Designing an antibody against acylphosphatase

The binder covers a largely helical surface of acylphosphatase from Pseudomonadota, along with neighboring loops and a little strand. This surface mixes charged and polar side chains with small nonpolar patches and glycines.

Target sequence: MTGVYRFRVRGRVQGVGFRQATQRRASQLGLDGWVRNLADGSVEGLAAGAPAALERLRQWLQHGPPTAWVDALDWQADAEPVEAGAGYQVRR

The binder is an antibody Fv, made of heavy and light variable domains.

Starting sequences: VH: EVQLVQSGAEVKKPGSSVKVSCKASGGTFSDDDYSWVRQAPGQGLEWMGVIDPLYGGTDYAQKFQGRVTITADESTSTAYMELSSLRSEDTAVYYCARQFLPFYPGAFAYWGQGTLVTVSS VL: NFMLTQPHSVSESPGKTVTISCTRSSGSIDDGPVQWYQQRPGSAPTTVIYRDNKRPSGVPDRFSGSIDSSSNSASLTISGLKTEDEADYYCQSLDIYTLSGVFGGGTKLTVL

Structure prediction before any mutation:
């Protein structure tokens, strides 16, 4: 059973290795998708995979890597198709 | 080239603990995750747990939860596995394995030579 | 929690093809990537297939992996068998609910 979630993280989350850390954690969880910086200073991404793996990613995103300061996390179900097995990528 | 060199064989009494080391050379230690897998004599492979040495996260097989502790020391490029409350059925060869990340667990894994731990009275 | 079931042993002649199965007991084989490891006697395991069907560098293309969702199984196929292929073979999959690596029981391949 596979879910798809879009997320957005606000705080001190750009220039601190957040996207690379997210890629590493999502890959460890077997998730597919992507993460990118937005112009407003936030980080946005999409994650697809098993519900338990997605929940673990959601919990991790509330804090991010040690160099980050997360103020808020938005986490919403999404219908965007994600190719299974494509891996987790950093965009832009 | 990545190499994983494990500590030497150990003989332990029931009820004691063992800590096996796995020193990595080649590449950057914290770029990859390290798993521990054991193999009892004549038996198959059994996964024990994993550590992310960069961010410190661990995951353990339920069978070993509460008895196993996996740690890493970046300054010495060494991963450790400690198993407590040893029993005779813990007699096994213990392997460390380096999992290439960020993209897929198990791929390009490098395995240590194995460490025999014998639990006997 | 699930188990991965493999045949205890298989044998085949040099030059022929063998397929080793790996059947998942509960949940879907598609839920996590499947790896295959080779272990020769007295040696540590080595990876021959990862993420269902991909070969690490240095593994010959006569090793292939596949997934059959209808039988809830994975397969390792070795064509053009060589005597050096005689080894134990283990499948492994990530349990995405517990994040643990689950190994199959292993299959002894004899090349006769």
């Amino acid at each position: 059973m596979t879910g798809v979630y879009r997320f957005r993280v606000r705080g001190r989350v750009q220039g601190v290795g957040f996207r690379q850390a997210t890629q590493r954690r999502a890959s460890q969880l077997g998730l597919d998708g992507w993460v990118r910086n937005l112009a407003d200073g936030s980080v946005e991404g999409l994650a697809a995979g098993a519900p338990a793996a997605l929940e673990r990613l959601r919990q991790w995103l509330q804090h991010g890597p040690p160099t980050a300061w997360v103020d808020a996390l938005d986490w919403q179900a999404d219908a965007e198709p994600v190719e299974a097995g494509a891996g987790y990528q950093v965009r832009r | 080239e990545v190499q994983l060199v494990q500590s030497g064989a150990e003989v332990k009494k029931p009820g004691s603990s063992v800590k096996v080391s796995c020193k990595a050379s080649g590449g950057t230690f914290s770029d990859d995750d390290y798993s521990w897998v054991r193999q009892a004599p004549g038996q198959g492979l059994e996964w024990m747990g994993v550590i992310d040495p960069l961010y410190g996260g661990t995951d353990y097989a339920q069978k070993f939860q509460g008895r196993v502790t996996i740690t890493a020391d970046e300054s010495t490029s060494t991963a450790y596995m400690e198993l407590s409350s040893l029993r005779s059925e813990d007699t096994a060869v213990y392997y460390c394995a380096r999992q290439f990340l960020p993209f897929y667990p198990g791929a390009f894994a490098y395995w240590g030579q194995g460490t025999l731990v014998t639990v006997s009275s | 929690n699930f188990m991965l079931t493999q045949p205890h042993s298989v044998s085949e002649s040099p030059g022929k093809t063998v397929t080793i199965s790996c059947t998942r007991s509960s949940g879907s084989i598609d839920d996590g990537p499947v790896q295959w490891y080779q272990q020769r006697p007295g040696s540590a395991p080595t990876t021959v297939i990862y993420r269902d069907n991909k070969r690490p560098s240095g593994v010959p293309d006569r090793f292939s992996g596949s997934i059959d969702s209808s039988s809830n199984s994975a397969s390792l196929t070795i064509s053009g068998l060589k005597t050096e292929d005689e080894a134990d073979y283990y499948c492994q999959s990530l349990d995405i609910y517990t994040l643990s690596g689950v190994f199959g029981g292993g299959t002894k391949l004899t090349v006769l």

Residues are numbered sequentially along each chain, without an antibody numbering scheme. All structures and outcomes here are computed rather than measured, so read every effect on binding as a prediction. Each mutant is made from, and compared with, the best design so far, called the baseline.

1. Does heavy Y55D make the binder bind the target better? Prediction: No, it binds worse. Heavy Tyr55, in CDR-H2, rests against target Ala21, Arg24, Pro65 and Pro66. With aspartate there, no reliable bound arrangement emerges. A short, charged side chain is probably a poor substitute for a ring on this largely nonpolar patch. The starting design remains the baseline.

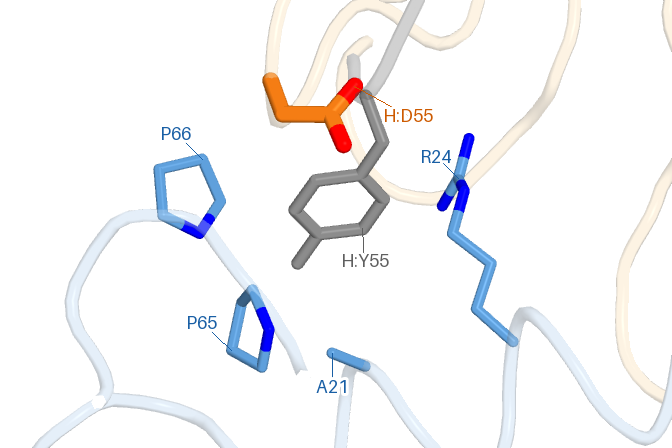
Heavy Y55D, with the old side chain in gray, the new one in orange, and target Ala21, Arg24, Pro65 and Pro66 in blue. Throughout, dashed lines are the polar contacts of just the one model drawn; the description keeps to bonds found in a majority of the models.

2. If we swap in heavy F103L, does the binder hold onto the target any differently? Prediction: Yes, it holds on better. Neither phenylalanine nor the smaller leucine makes lasting contact with the target from this CDR-H3 position, so the contacts do not explain the gain. The replacement joins the baseline.

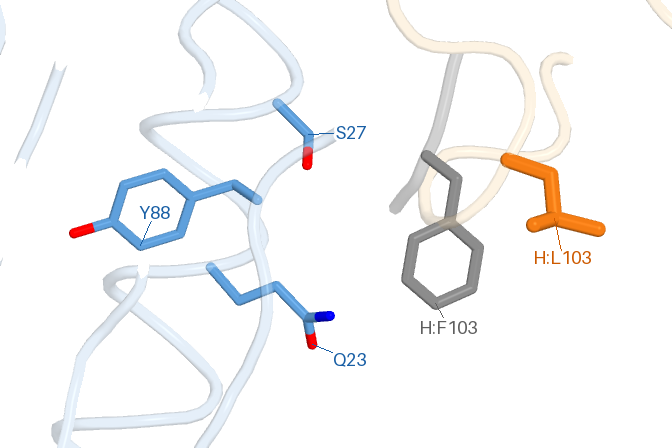
Heavy F103L, shown with target Gln23, Ser27 and Tyr88.

3. Is binding gained or reduced with heavy S30G? Prediction: Greatly reduced. Heavy Ser30, in CDR-H1, hydrogen bonds through its backbone to target Arg24, whereas the mutant cannot be placed on the target with confidence. Glycine has the same backbone atoms, so the cause may be a more flexible loop. Serine stays.

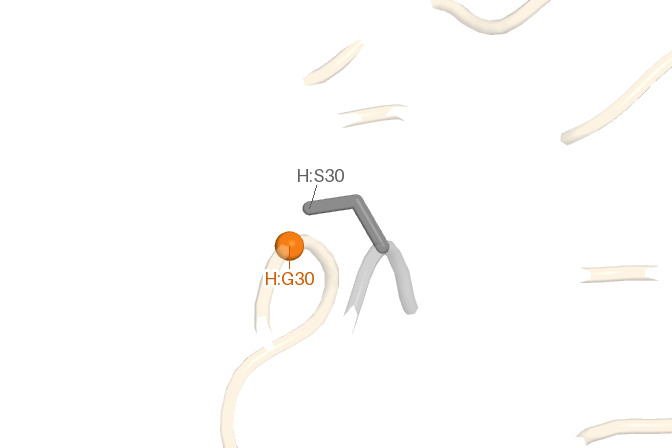
Heavy S30G, with no target residue near enough to be drawn.

4. Does heavy Y55V + light D31W improve binding? Prediction: No, the mutant binds far worse. In the baseline, heavy Tyr55 lies against target Arg24 and Pro66, and light Asp31, in CDR-L1, against target Ala50. The mutant has no dependable pose. Valine may lack the ring's reach, or tryptophan may crowd its site, but the two effects cannot be separated. Neither replacement is kept.

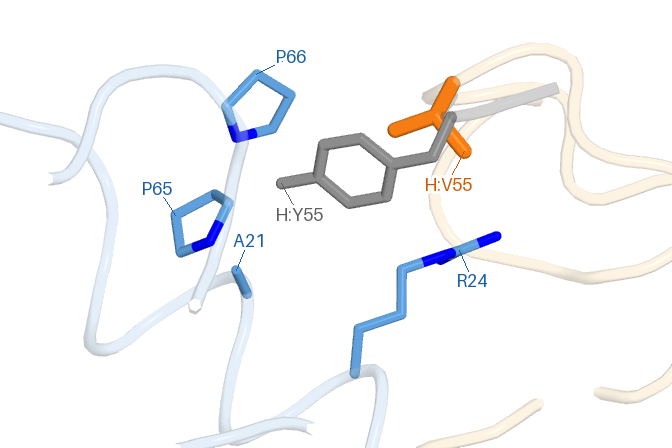
Heavy Y55V beside target Ala21, Arg24, Pro65 and Pro66.

5. With light L99F swapped in, does the binder's hold change? Prediction: Yes, it holds on better. Light Leu99, in CDR-L3, meets only target Arg56, while phenylalanine also reaches target Arg25 and Leu29. The broad ring plausibly suits a surface formed by a leucine and the carbon stems of two arginines. Elsewhere, heavy Tyr55 leaves target Arg24 to pack against target Gly17 and hydrogen bond to its backbone. Light Asp31 takes over from light Tyr97 against target Ala52, and heavy Asp52 loses its hydrogen bond to target Gln28. This mutant becomes the baseline.

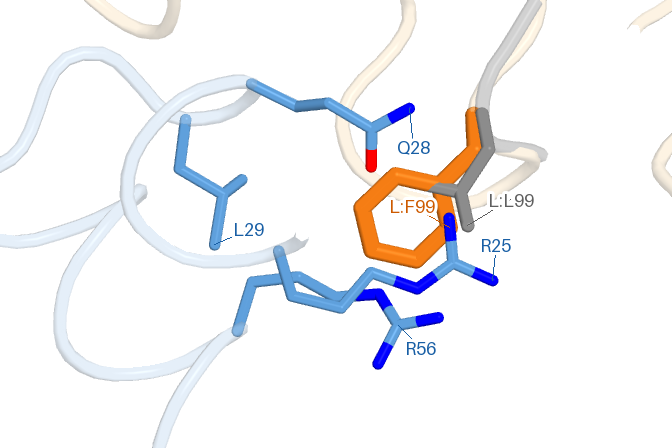
Light L99F with target Arg25, Gln28, Leu29 and Arg56, the old binder superimposed on the new pose.

6. Is binding gained or reduced with heavy Y55W + light P33Q + light L94Y? Prediction: Sharply reduced. Heavy Trp55 only grazes target Gly17, without the hydrogen bond tyrosine makes. Light Gln33 keeps proline's contact with target Gly30 but loses Leu29, and light Tyr94 hardly meets target Gln28, where leucine packs. Other contacts rearrange: target Arg24 gains a salt bridge with heavy Asp59, for example, but loses heavy Ser30 and Leu101. All three larger side chains seem to fit less well, though none can be blamed alone. The baseline stands.

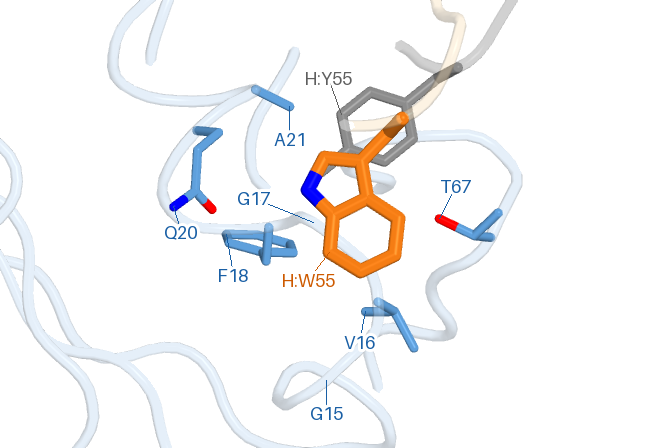
Heavy Y55W among target residues including Val16, Gly17, Gln20 and Ala21.

7. Does light R51S make the binder bind better? Prediction: No, binding goes down. Light Arg51, in CDR-L2, forms a salt bridge with target Asp32, lies against target Gly30 and hydrogen bonds to that glycine's backbone. Serine keeps none of these contacts, presumably because it lacks both the length and the positive charge. Arginine is retained.

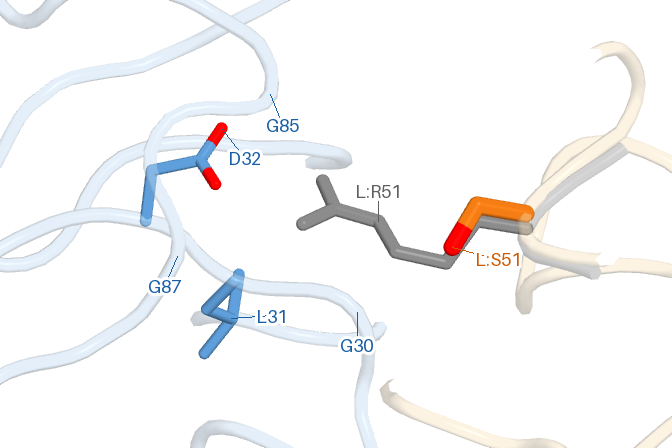
Light R51S with target Gly30, Leu31, Asp32, Gly85 and Gly87.

8. If we swap in heavy D31S + light R51G + light F99W, does the binder hold on any differently? Prediction: Yes, it loses much of its hold. In the baseline, heavy Asp31 just brushes target Arg24, light Arg51 engages target Gly30 and Asp32, and light Phe99 covers target Arg25, Leu29 and Arg56. The mutant's placement is too uncertain to assign contacts. Removing light Arg51 probably contributes, given mutant 7, but the share of the other replacements is unknown. All three are dropped.

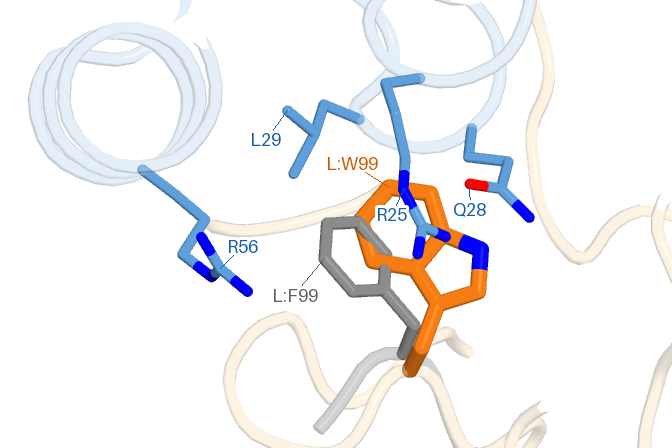
Light F99W overlaid on the earlier design's pose, with target Arg25, Gln28, Leu29 and Arg56.

9. Is binding gained or reduced with heavy Y55F? Prediction: Neither; it is about the same. Removing the hydroxyl costs the hydrogen bond to target Gly17, but the ring still sits against that glycine and also meets target Ala21, Pro65 and Pro66. This suggests that a ring of this size matters more than the hydroxyl, or that the added packing offsets the lost bond. The baseline keeps tyrosine.

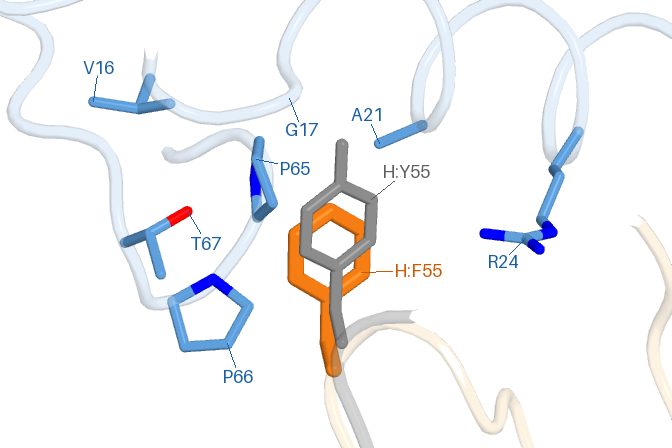
Heavy Y55F near target residues including Gly17, Ala21, Pro65 and Pro66.

10. Does heavy L54G + heavy P102V make the binder bind better? Prediction: Yes, binding goes up. Heavy Leu54 makes only faint contact with target Arg24, and glycine makes no stable contact. Heavy Val102 lightly touches target Gln23 and Tyr88, where proline has no regular partner. Next door, heavy Leu101 gains packing against target Gln23 and a hydrogen bond from its own backbone to target Ser27. Heavy Tyr55 also picks up target Gln20, while heavy Ser30 and Pro105 lose their grip on target Arg24 and Ser27, respectively. The loops may settle more favorably, though neither replacement can take sole credit. Both are carried forward.

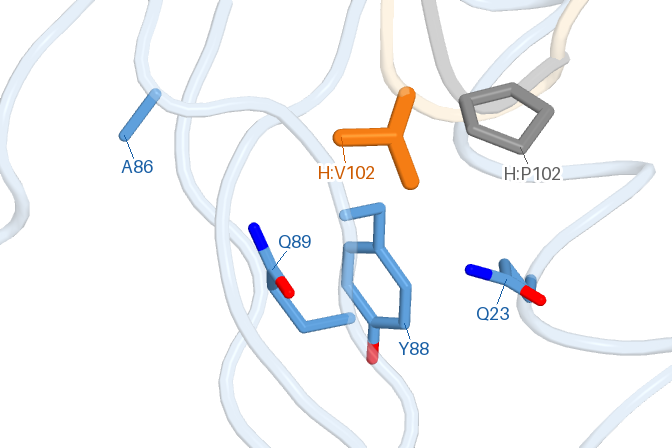
Heavy P102V with target Gln23, Ala86, Tyr88 and Gln89.

11. With heavy L103P swapped in, is the hold any different? Prediction: Not really; it is much as before. Neither residue has a consistent contact with the target. The backbone hydrogen bond from heavy Leu101 to target Ser27 disappears, which suggests that this bond is not essential. Leucine stays in the baseline.

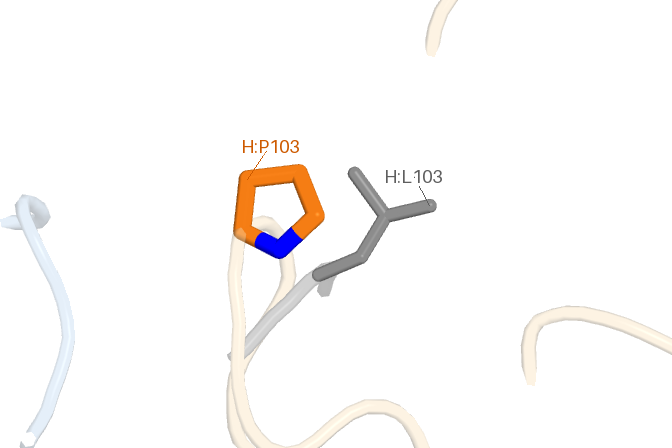
Heavy L103P, with no target residue within drawing range.

12. Is binding gained or reduced with light P33E? Prediction: Reduced. Light Pro33, in CDR-L1, lies against target Leu29 and Gly30. Glutamate keeps only the Gly30 contact, and light Arg51 stops packing against that same glycine. A negative charge may be poorly suited to this stretch, which offers a leucine and backbone carbonyls, with the acidic target Asp32 close in sequence. The replacement is discarded.

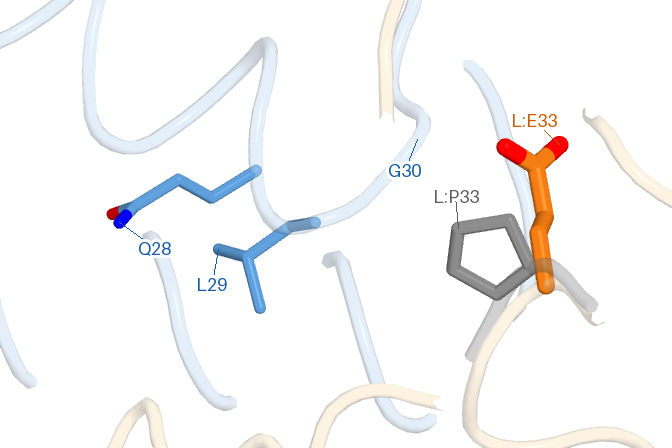
Light P33E beside target Gln28, Leu29 and Gly30.

13. Does heavy V102Y + light R51Y improve binding? Prediction: No, it binds worse. Heavy Tyr102 skims target Gln23 as valine does, but misses target Tyr88. Light Tyr51 stays against target Gly30, moves its hydrogen bond to the backbone of target Ser27, and cannot form arginine's salt bridge to target Asp32. Heavy Leu101 also loses its packing with target Gln23 and its bond to target Ser27. The missing charge pair is a plausible cause, though it is not isolated here. The baseline is unchanged.

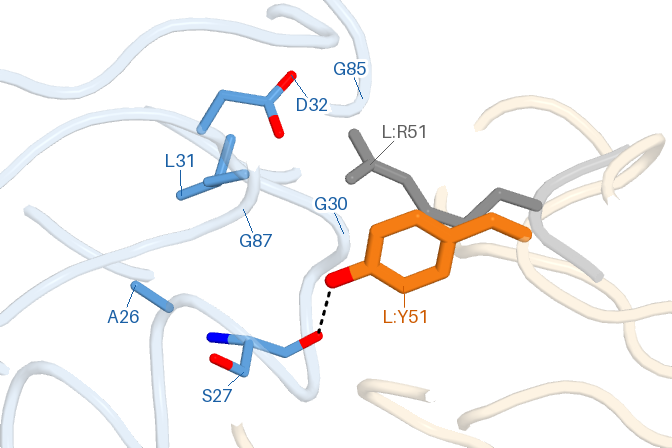
Light R51Y among target residues including Ser27, Gly30 and Asp32.

14. If we swap in heavy L103P + heavy P105S + light P33L, does the hold change? Prediction: Not really; it is about the same. Heavy position 103 still has no lasting contact, and heavy Ser105 brushes target Gly30 as well as the Ser27 that proline grazes. Light Leu33 keeps target Gly30 but gives up Leu29. Heavy Leu101 loses its bond to target Ser27, and light Arg51 loses both contacts with target Gly30, hinting that its salt bridge is the more valuable interaction. None of the replacements is adopted.

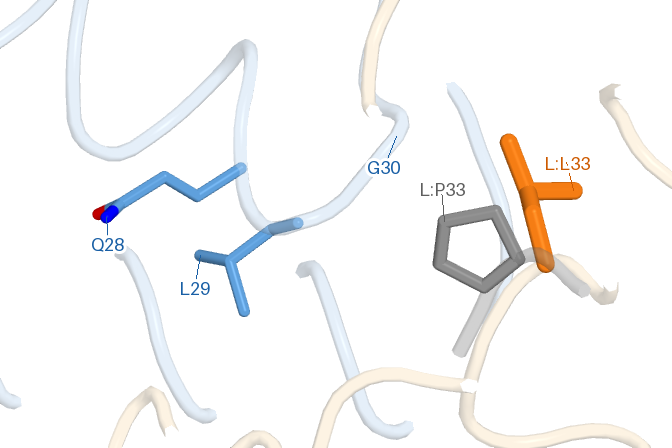
Light P33L with target Gln28, Leu29 and Gly30.

15. Is binding gained or reduced with light P33D + light R51F + light I96Y? Prediction: Greatly reduced. Light Ile96, in CDR-L3, nestles against target Leu29, Ala52 and Arg56, with its backbone bonded to that arginine. Light Pro33 and Arg51 together cover target Leu29, Gly30 and Asp32. No trustworthy complex emerges for the mutant. An added acid and a lost salt bridge echo mutants 12 and 7, and tyrosine may be too bulky, but their shares are unresolved. The baseline stands.

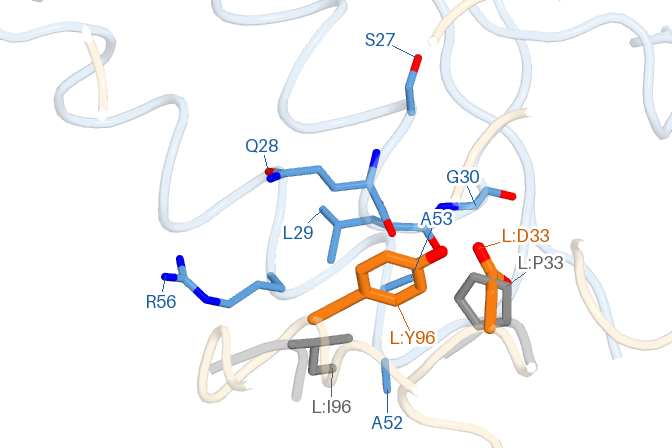
Light I96Y + light P33D overlaid on the earlier design's pose, with target residues including Leu29, Gly30, Ala52 and Arg56.

16. Does heavy D59Y + light I96M make the binder bind better? Prediction: No, it binds far worse. Heavy Asp59, in CDR-H2, forms salt bridges with target Arg24 and Arg25, whereas tyrosine merely grazes Arg25. Light Met96 preserves all of isoleucine's contacts. Among other shifts, heavy Asp33 stops packing against target Arg24, while heavy Ser30 regains its bond to it. The lost salt bridges are the likeliest explanation, although neither replacement is tested alone. Neither is kept.

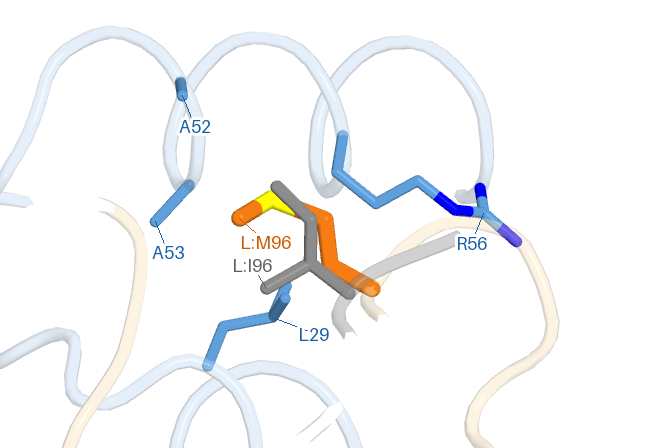
Light I96M with target Leu29, Ala52, Ala53 and Arg56.

17. If we swap in light Y97E, does the binder hold on any differently? Prediction: Not really; it holds about as before. Both residues hydrogen bond to target Arg56 through their backbone, which may explain why this CDR-L3 position accepts such different side chains. Glutamate forms no salt bridge with the arginine. Tyrosine remains.

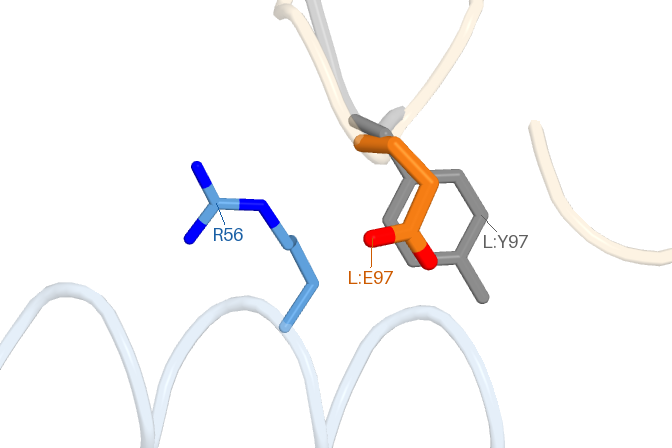
Light Y97E next to target Arg56.

18. Is binding gained or reduced with heavy P105S + light G32T + light P33L? Prediction: Gained. Light Thr32 hydrogen bonds to the backbone of target Leu29, where glycine has no stable contact. Light Leu33 keeps target Gly30 but not Leu29, and heavy Ser105 trades a faint touch on target Ser27 for one on Gly87. Heavy Asp59 adds a hydrogen bond to target Gln28, and light Arg51 reaches target Gly85. Meanwhile, heavy Asp52 loses its salt bridge to target Arg24, and heavy Tyr55 stops packing against target Gly17 and Gln20. Mutant 14 shares two of these replacements without a predicted gain, which points toward the threonine, but it also carries heavy L103P, so the comparison is imperfect. All three replacements are kept.

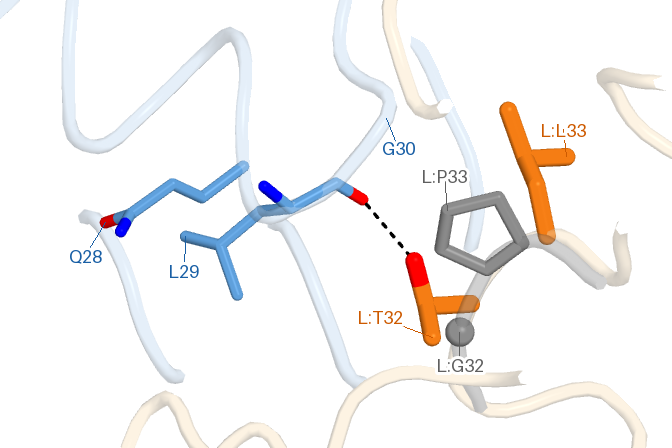
Light P33L + light G32T beside target Gln28, Leu29 and Gly30.

The best design overall is mutant 18, which has a confidently modelled interface and is predicted to bind far better than the start. It carries heavy L54G + P102V + F103L + P105S and light G32T + P33L + L99F.

Final sequences: VH: EVQLVQSGAEVKKPGSSVKVSCKASGGTFSDDDYSWVRQAPGQGLEWMGVIDPGYGGTDYAQKFQGRVTITADESTSTAYMELSSLRSEDTAVYYCARQFLVLYSGAFAYWGQGTLVTVSS VL: NFMLTQPHSVSESPGKTVTISCTRSSGSIDDTLVQWYQQRPGSAPTTVIYRDNKRPSGVPDRFSGSIDSSSNSASLTISGLKTEDEADYYCQSLDIYTFSGVFGGGTKLTVL

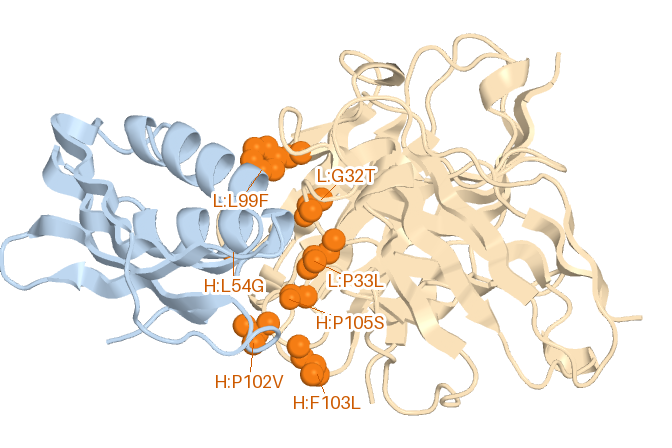
The whole final complex, with the target in pale blue, the binder in pale orange and side chains that differ from the start as orange spheres.

What does this target want from a binder? The predictions favor matched charges: acidic heavy Asp33 facing target Arg24, heavy Asp59 bridging target Arg24 and Arg25, and the long, basic light Arg51 reaching target Asp32.

They also favor nonpolar cover around target Leu29, supplied by the ring of light Phe99 and the aliphatic light Leu94 and Ile96, with heavy Leu101 against target Gln23 and Ser27. Tyrosine or phenylalanine at heavy position 55 suits target Ala21, Pro65 and Pro66. The backbones of light residues 96 and 97 bond to target Arg56, and a small hydrogen-bonding side chain at light position 32 appears useful.

The predictions argue against aspartate at heavy 55, glycine at heavy 30, an acid at light 33, and giving up the charge at light 51 or, probably, heavy 59. Positions with little direct contact, such as heavy 54, 102 and 103, remain worth varying, since predicted gains also accompany replacements there.